# A helical minibinder for the bacterial protein rlx, substitution by substitution

A tyrosine on a loop stood out as the only aromatic residue at our site on the target, the bacterial protein rlx. Facing the site was a minibinder of 64 residues.

The target sequence: MIATTKLSATKSTSRAINYAEKRAIEKSGLNCDVDYAKSSFKPTLELYSKTDGNQGHVIIQSFKPDEVTPEQCNQLGLELAEKMAPNHQVTVYTHNDTDHVHNHIVINAIDLETGKKFNNNKQTLRDLRDFNDEVCQEHGLNVPKKDTARLRYTQTEKAIAHPNTKSTVQYSWKDEIREAIDQSQATNMDEFKDHLNQHDIEIERVTLKSITYRHLAENKKVRGRKLDEDYNKGGIEGGFERQIQRRRQQERDSDTDFQPKRPTSNHDESTERDTSITNNY

The starting binder: DEEFRRKHREYLEKFEKDPEDLKVIDEFIALLKDFLKDNPKDKNMNVYYAWMFLQRKKAEEAQQ

Backbone model:
Amino acid sequence: MIATTKLSATKSTSRAINYAEKRAIEKSGLNCDVDYAKSSFKPTLELYSKTDGNQGHVIIQSFKPDEVTPEQCNQLGLELAEKMAPNHQVTVYTHNDTDHVHNHIVINAIDLETGKKFNNNKQTLRDLRDFNDEVCQEHGLNVPKKDTARLRYTQTEKAIAHPNTKSTVQYSWKDEIREAIDQSQATNMDEFKDHLNQHDIEIERVTLKSITYRHLAENKKVRGRKLDEDYNKGGIEGGFERQIQRRRQQERDSDTDFQPKRPTSNHDESTERDTSITNNY
Amino acid sequence: DEEFRRKHREYLEKFEKDPEDLKVIDEFIALLKDFLKDNPKDKNMNVYYAWMFLQRKKAEEAQQ
Repeated sequence: MIATTKLSATKSTSRAINYAEKRAIEKSGLNCDVDYAKSSFKPTLELYSKTDGNQGHVIIQSFKPDEVTPEQCNQLGLELAEKMAPNHQVTVYTHNDTDHVHNHIVINAIDLETGKKFNNNKQTLRDLRDFNDEVCQEHGLNVPKKDTARLRYTQTEKAIAHPNTKSTVQYSWKDEIREAIDQSQATNMDEFKDHLNQHDIEIERVTLKSITYRHLAENKKVRGRKLDEDYNKGGIEGGFERQIQRRRQQERDSDTDFQPKRPTSNHDESTERDTSITNNY
Repeated sequence: DEEFRRKHREYLEKFEKDPEDLKVIDEFIALLKDFLKDNPKDKNMNVYYAWMFLQRKKAEEAQQ
């Protein structure tokens, strides 16, 4: 059995929470009251002056049928969240509406101790996989072998040089391409190719107007236009420009290293707040 | 209002003296929850609320 994870960013934690909560049969919170998560995530970003750019992140953690109960699944999601983001507000929503029981883990972007945003980079993706394997092992679950999951560049080389029979998962190969593209934070074609290669997807061809994607495990290809116009060359390049603008905004925001200290209830004589809760006199 | 500010200060002072006292933490969380029912967008108290959950986790870990 393979317990899998995916990580993405969101510009609206309220939208992510609404989406995840709708079908949840179990829910819990880390460093927050899960019933008030929507009303507390954004004010926290506002207090730290970090409302621009990504406001949060979503981890999808999936288990095989019959391996865990929804209650166990939710607890595993909390443990993964503790390892990934111990000082962030997090909500965990467990879905059991498919054959695979899975969690939607919504992480508010701000570390309550440091005031810094959650870092979503290559090391974070490796940590996510390693922490998920660790949590699963601690509960006696099977984990993927590192060969099958960690060296996508090596798997790509092996598949090209020594083609062998691959996984029988068929119905979702186009959806895997769509999801991989949607998770991309690339700002240029080279970064985009590297990102896709980590997901066992190769860009086979780029022309003046089109991109052709190859799903390496299934050895199938599709033009981006056939997936949706947003996955064609124009859409992808537009995504690069939007991501460049996000990084420039985040660079300005990251220079404001808010000192992590307890929130105060001091009177605020500014016109910003009419009902202030202060820890002063 | 003044009553909430007084209780908030009292609980914060109690917490500062013993950050591992789960009873104080839970009572402070309850006070903040009641306040936020009527003031759901108050920035400072929403962050205090989240921060107290983090402190509760730390206090539980310290007692294990």

Every structure and every effect on binding described here came from computation, not from experiment.

At the start, binder K33 and Y49 lay against that tyrosine, target Y36, and made polar contacts with target D33. The binder's third helix supplied the rest of the interface, running from K43, beside target P43 and E46, to K57 and K58, which formed salt bridges with target E82 and E113. Each trial began from the best design so far, which we will call the template.

## Trial 1: F15Y

Computed for F15Y: weaker binding to the target. Binder F15, in the first helix, had no steady contact with the target, and the tyrosine variant could not be placed on it reliably. The contacts therefore left the cost of one added hydroxyl unexplained, and the starting design remained the template.

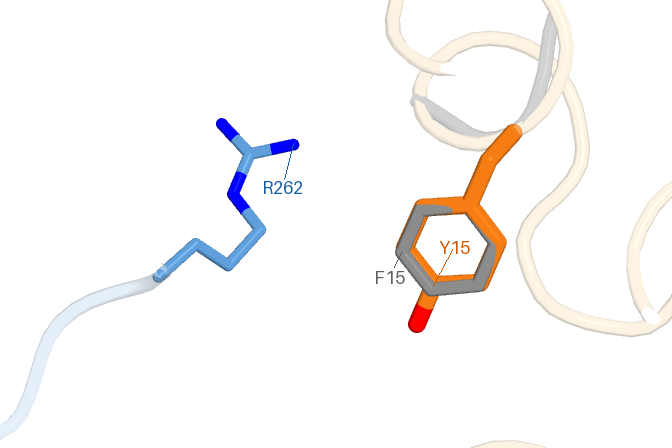
F15Y near target R262, with the variant laid onto the earlier pose, the old side chain in gray, the new one in orange and the target's residue in blue. Dashes in these pictures mark polar contacts in a single prediction; only those that persist from model to model count as bonds in the text.

## Trial 2: Y48E

The Y48E substitution seemed to help predicted binding. Neither tyrosine nor glutamate held a steady target contact at this third-helix position, but the binder shifted. Its N46 gained contact with target S39, V47 with target P43 and A50 with target C32, while some other packing was lost. The benefit may have come from this reseating. E48 was carried forward.

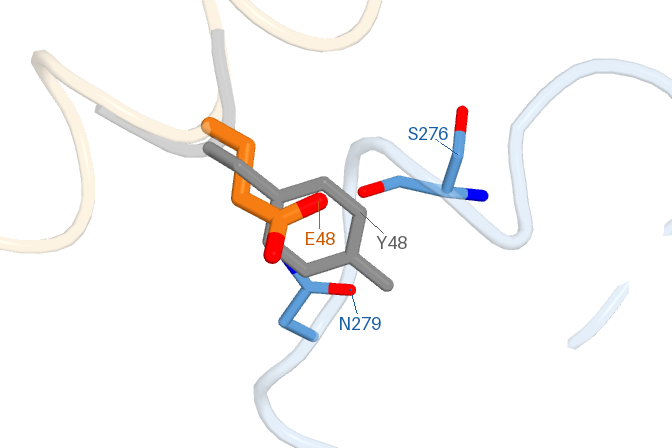
Y48E with target S276 and N279, the old binder laid onto the new pose.

## Trial 3: F53L+K57R

F53L+K57R made the design bind better in the prediction. On the third helix, the smaller leucine stayed against target N31 and C32 but let go of D33. Arginine kept the lysine's salt bridge to target E82 and its hydrogen bond to the P86 backbone, adding a hydrogen bond to N31 and packing against L30.

Arginine's broad guanidinium group can serve several polar partners at once, which plausibly suited this spot, although we cannot divide the credit between the substitutions. Both entered the template.

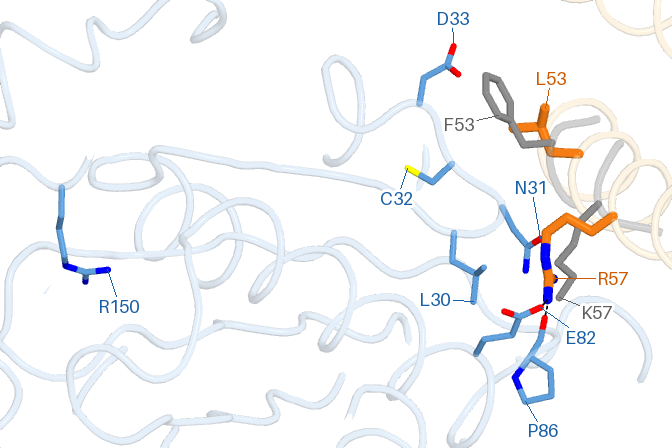
F53L+K57R among target L30, N31, C32, D33, E82 and P86.

## Trial 4: N44M

For N44M, the computed result was weaker binding. Binder N44, early in the third helix, only grazed target L47, and methionine did little more, brushing L47 and P263. The longer, greasier side chain apparently found nowhere to bury itself, though such faint contacts explained little. N44 stayed.

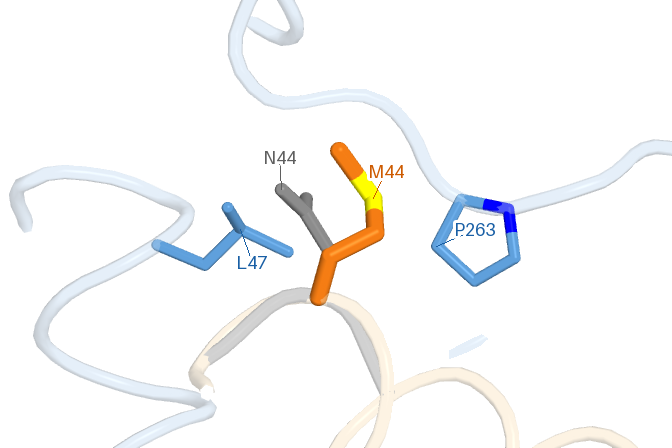
N44M with target L47 and P263, the old binder laid onto the new pose.

## Trial 5: L53D+K58R

The L53D+K58R pair seemed to hurt predicted binding badly. Binder L53 had rested on target N31 and C32, whereas aspartate found no lasting partner. The binder adopted a different pose, in which position 58 paired with target E46 instead of E113.

Burying a carboxylate is costly, and one near target D33 might also have been repelled, but neither substitution was tried alone. Both were dropped.

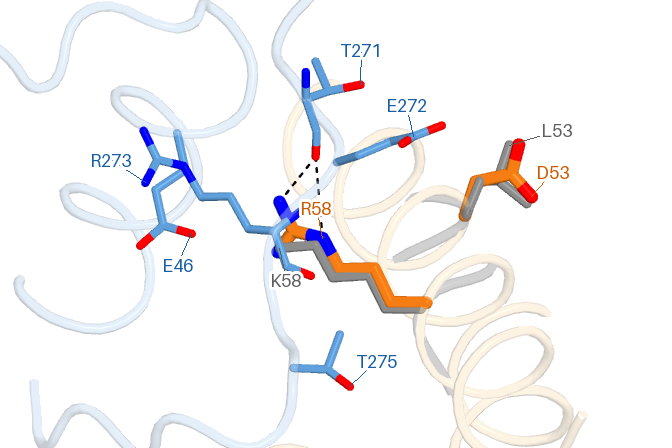
L53D+K58R with target E46, T271, E272, R273 and T275, the old binder laid onto the new pose.

## Trial 6: L54R

L54R made the design a worse binder, as modelled. This third-helix leucine had packed against target N31, N87 and E113. Arginine kept N31, lost E113, and formed hydrogen bonds to N87 and the P86 backbone. Elsewhere, binder W51 gained a hydrogen bond to target E113, while binder K43 lost its salt bridge to target E46. The new bonds may not have repaid the lost contacts and the cost of stripping water from a charge. L54 was kept.

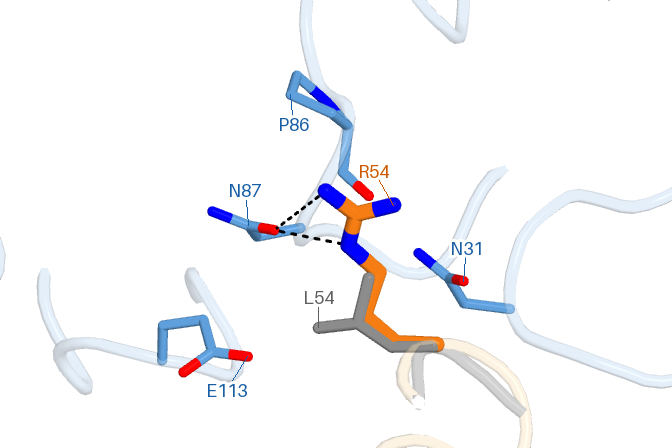
L54R with target N31, P86, N87 and E113, the old binder laid onto the new pose.

## Trial 7: A50G+R57Y

Computed for A50G+R57Y: far weaker binding. Binder A50 had sat against target Q89 and L112, and R57 had linked target N31, E82 and P86. The variant had no dependable placement, so we had no new contacts to read. Glycine tends to loosen a helix and tyrosine cannot form a salt bridge, so either could have contributed. The template stood.

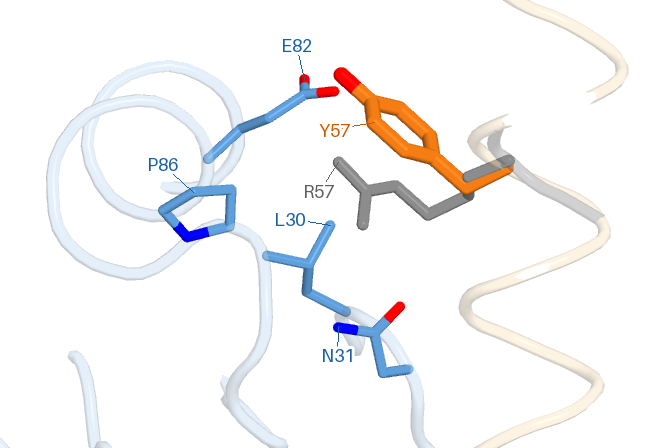
R57Y with target L30, N31, E82 and P86, the variant laid onto the earlier pose.

## Trial 8: A50S

The A50S substitution appeared to help in the prediction. Serine gave up alanine's contact with target L112 but stayed against Q89, and it formed hydrogen bonds to Q89 and the backbone of target N31. A small hydroxyl seemingly satisfied these polar groups without crowding them.

The pose shifted too, bringing binder L12 onto target R262, L36 onto target Y36 and N46 onto target S39, at the expense of some packing on target P43 and E46. S50 joined the template.

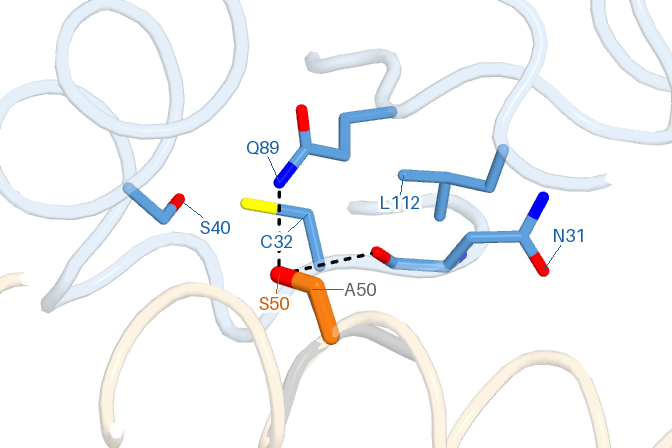
A50S with target N31, C32, S40, Q89 and L112, the old binder laid onto the new pose.

## Trial 9: K43G+R57V

K43G+R57V made the design bind far worse, according to the prediction. Binder K43 had leaned on target P43 and formed a salt bridge with E46, while glycine merely skimmed S39 and P43. Valine held none of the arginine's contacts with target L30, N31, E82 and P86. As the binder moved, a salt bridge that its E48 had by now formed with target R262 also broke. Losing contacts toward both ends of the helix probably unsettled it, and the pair was discarded.

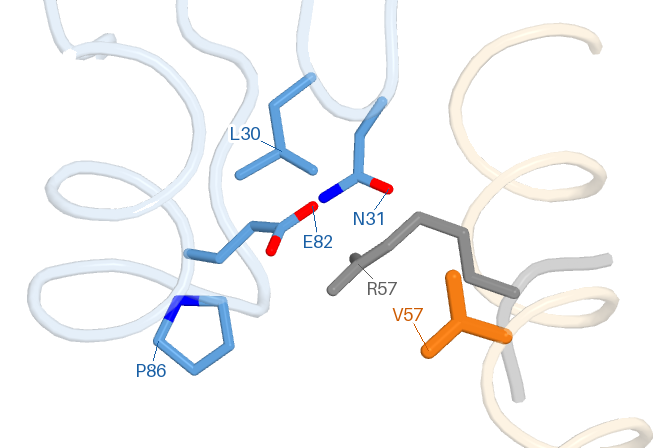
R57V beside target L30, N31, E82 and P86.

## Trial 10: R9L

For R9L, computation gave weaker binding. Binder R9, in the first helix, sat near target R273, so you might have expected relief from removing a like charge. Yet leucine made no steady contact, and the pose shifted. The contacts did not account for the loss, and R9 remained.

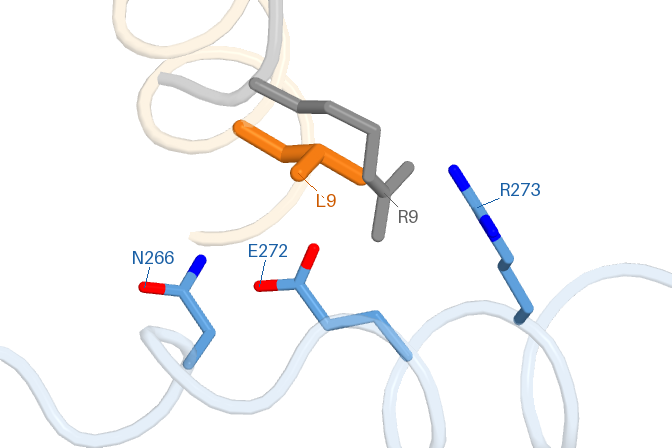
R9L near target N266, E272 and R273.

## Trial 11: E48H

The E48H substitution seemed to hurt modelled binding. In the template, binder E48 had a salt bridge to target R262 and a hydrogen bond to T264, despite the nearby negative charge of D268. Histidine kept neither, and binder L12, L36 and N46 lost packing as the pose changed. A mostly neutral ring was presumably a poor partner for the target's arginine. E48 was retained.

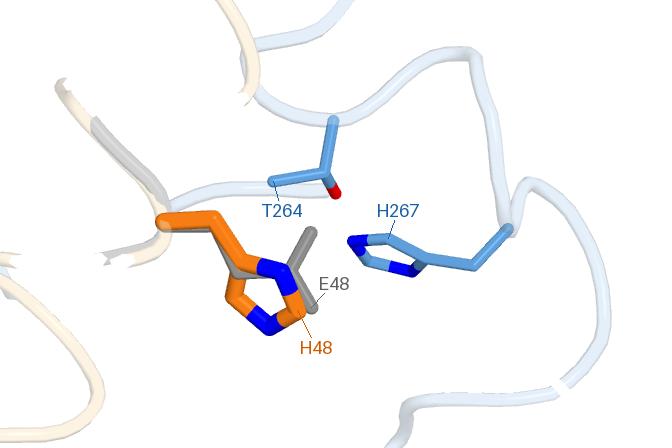
E48H with target T264 and H267, the old binder laid onto the new pose.

## Trial 12: L36I+K37F

L36I+K37F left the design with poorer predicted binding. Both positions lay in the second helix, near target Y36. Isoleucine lost the leucine's packing on that ring, and phenylalanine, like the lysine before it, hardly reached it. Binder L12 also came away from target R262, and binder N46 traded target S39 and S40 for P43. Side-chain shape may have mattered more than added hydrophobicity, but the substitutions were not separated. Neither was kept.

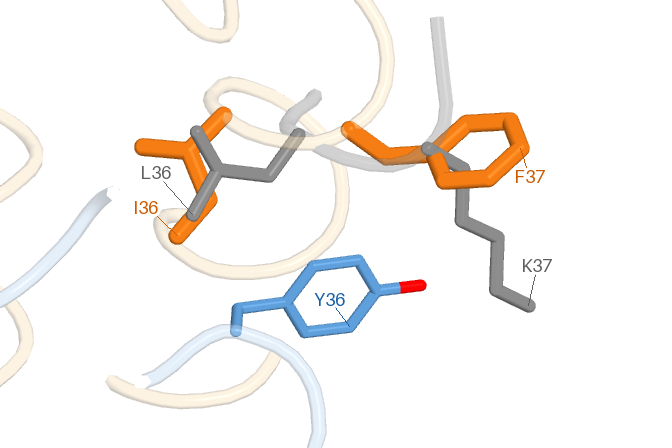
L36I+K37F beside target Y36.

## Trial 13: R9E+R57L

Computed for R9E+R57L: much weaker binding. Reversing the charge at binder position 9 produced no salt bridge with target R273, nor any steady contact. Leucine at 57 still touched target E82, but without the arginine's salt bridge or hydrogen bonds. Losing that polar network was a likely cause, though position 9 had already proved sensitive on its own. The template was unchanged.

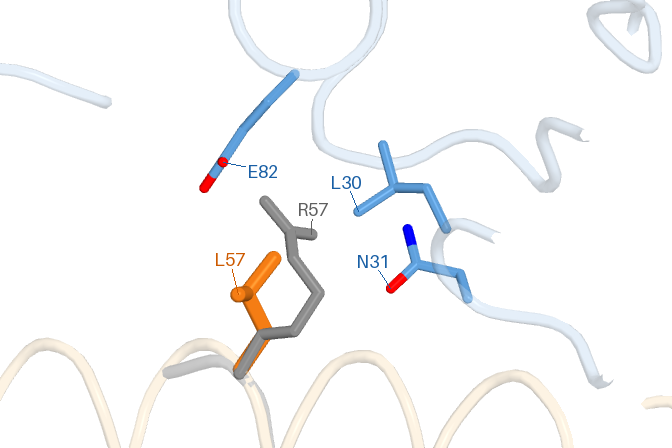
R57L with target L30, N31 and E82, the old binder laid onto the new pose.

## Trial 14: E48N

The E48N substitution appeared to hurt in the prediction. Asparagine, shorter than glutamate and uncharged, held on to neither target R262 nor T264, and binder L12, L36 and N46 again lost packing. Tyrosine, histidine and asparagine had now all fared worse than glutamate, suggesting that this position needed a negative charge with enough reach. E48 stayed.

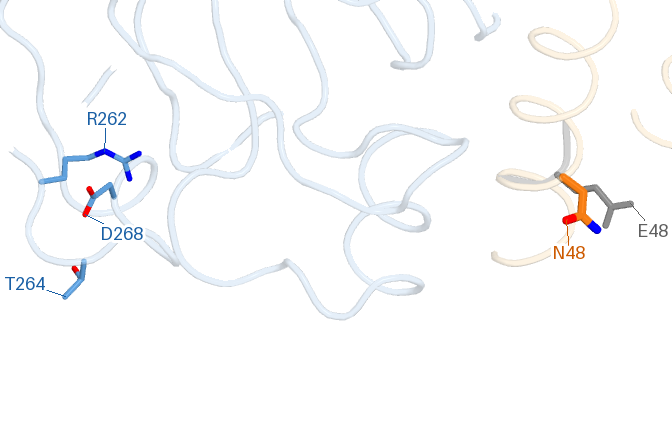
E48N among target R262, T264 and D268.

## Trial 15: K43I

With K43I, the design was predicted to bind about as well as before. Isoleucine gave up the salt bridge to target E46 but kept P43 and reached L47. Other contacts were traded as the binder shifted. Nonpolar packing on the target's helix may have made up for the lost charge pair. Without a clear gain, the template kept K43.

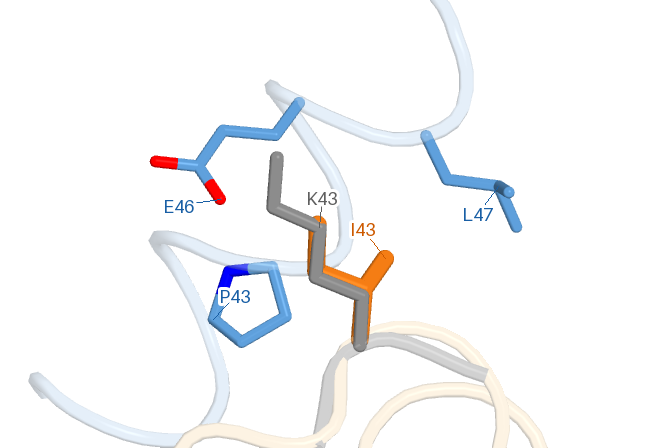
K43I with target P43, E46 and L47, the old binder laid onto the new pose.

## Trial 16: W51F

The W51F substitution seemed to do next to nothing to computed binding. The third-helix tryptophan had lain against target R262 and P263, whereas phenylalanine only brushed L112. Binder L12 and E48 also lost their hold on target R262. The contacts did not reveal why these losses were tolerated. W51 stayed in place.

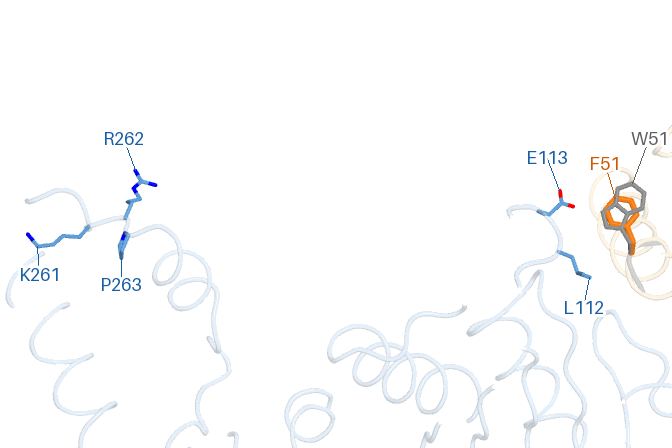
W51F among target L112, E113, K261, R262 and P263.

## Y48E+A50S+F53L+K57R

The best design overall was the template from trial 8. It carried these four substitutions, all on the third helix, and was predicted to bind far better than the starting design, with a confidently modelled interface.

The final binder: DEEFRRKHREYLEKFEKDPEDLKVIDEFIALLKDFLKDNPKDKNMNVEYSWMLLQRRKAEEAQQ

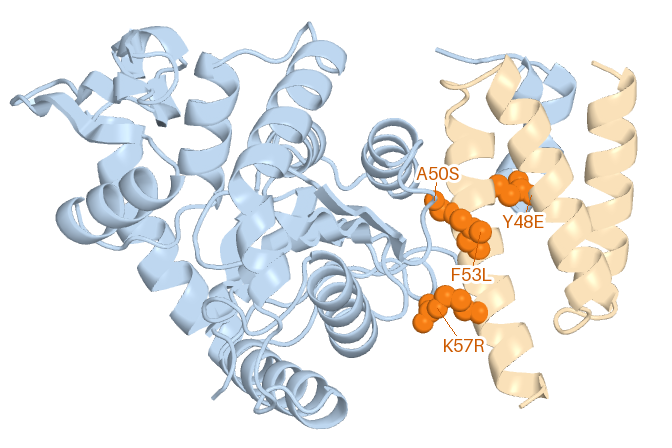
The whole final complex, with the target in pale blue, the binder in pale orange and the side chains that differ from the start as orange spheres.

So what did this target want from a binder? The predictions favored an interface carried by the third helix, with a small hydrogen-bonding serine at binder position 50, facing target N31 and Q89, and leucines at 53 and 54 beside N31. They favored glutamate at 48, near target R262 and T264, although its salt bridge could be lost without evident cost. Arginine at 57, linking target N31, E82 and P86, also looked important, but it was only ever changed alongside another residue. Binder Y49 and L36 covered the target tyrosine where we began.

There was room for lysine or isoleucine at binder position 43, and for either aromatic tried at 51. The predictions argued against arginine at 54, neutral residues at 48, tyrosine at 15, and hydrophobic substitutions at 9 or 44 that found little to pack against. Above all, they disfavored the combinations that put aspartate at 53 or took the arginine away from 57.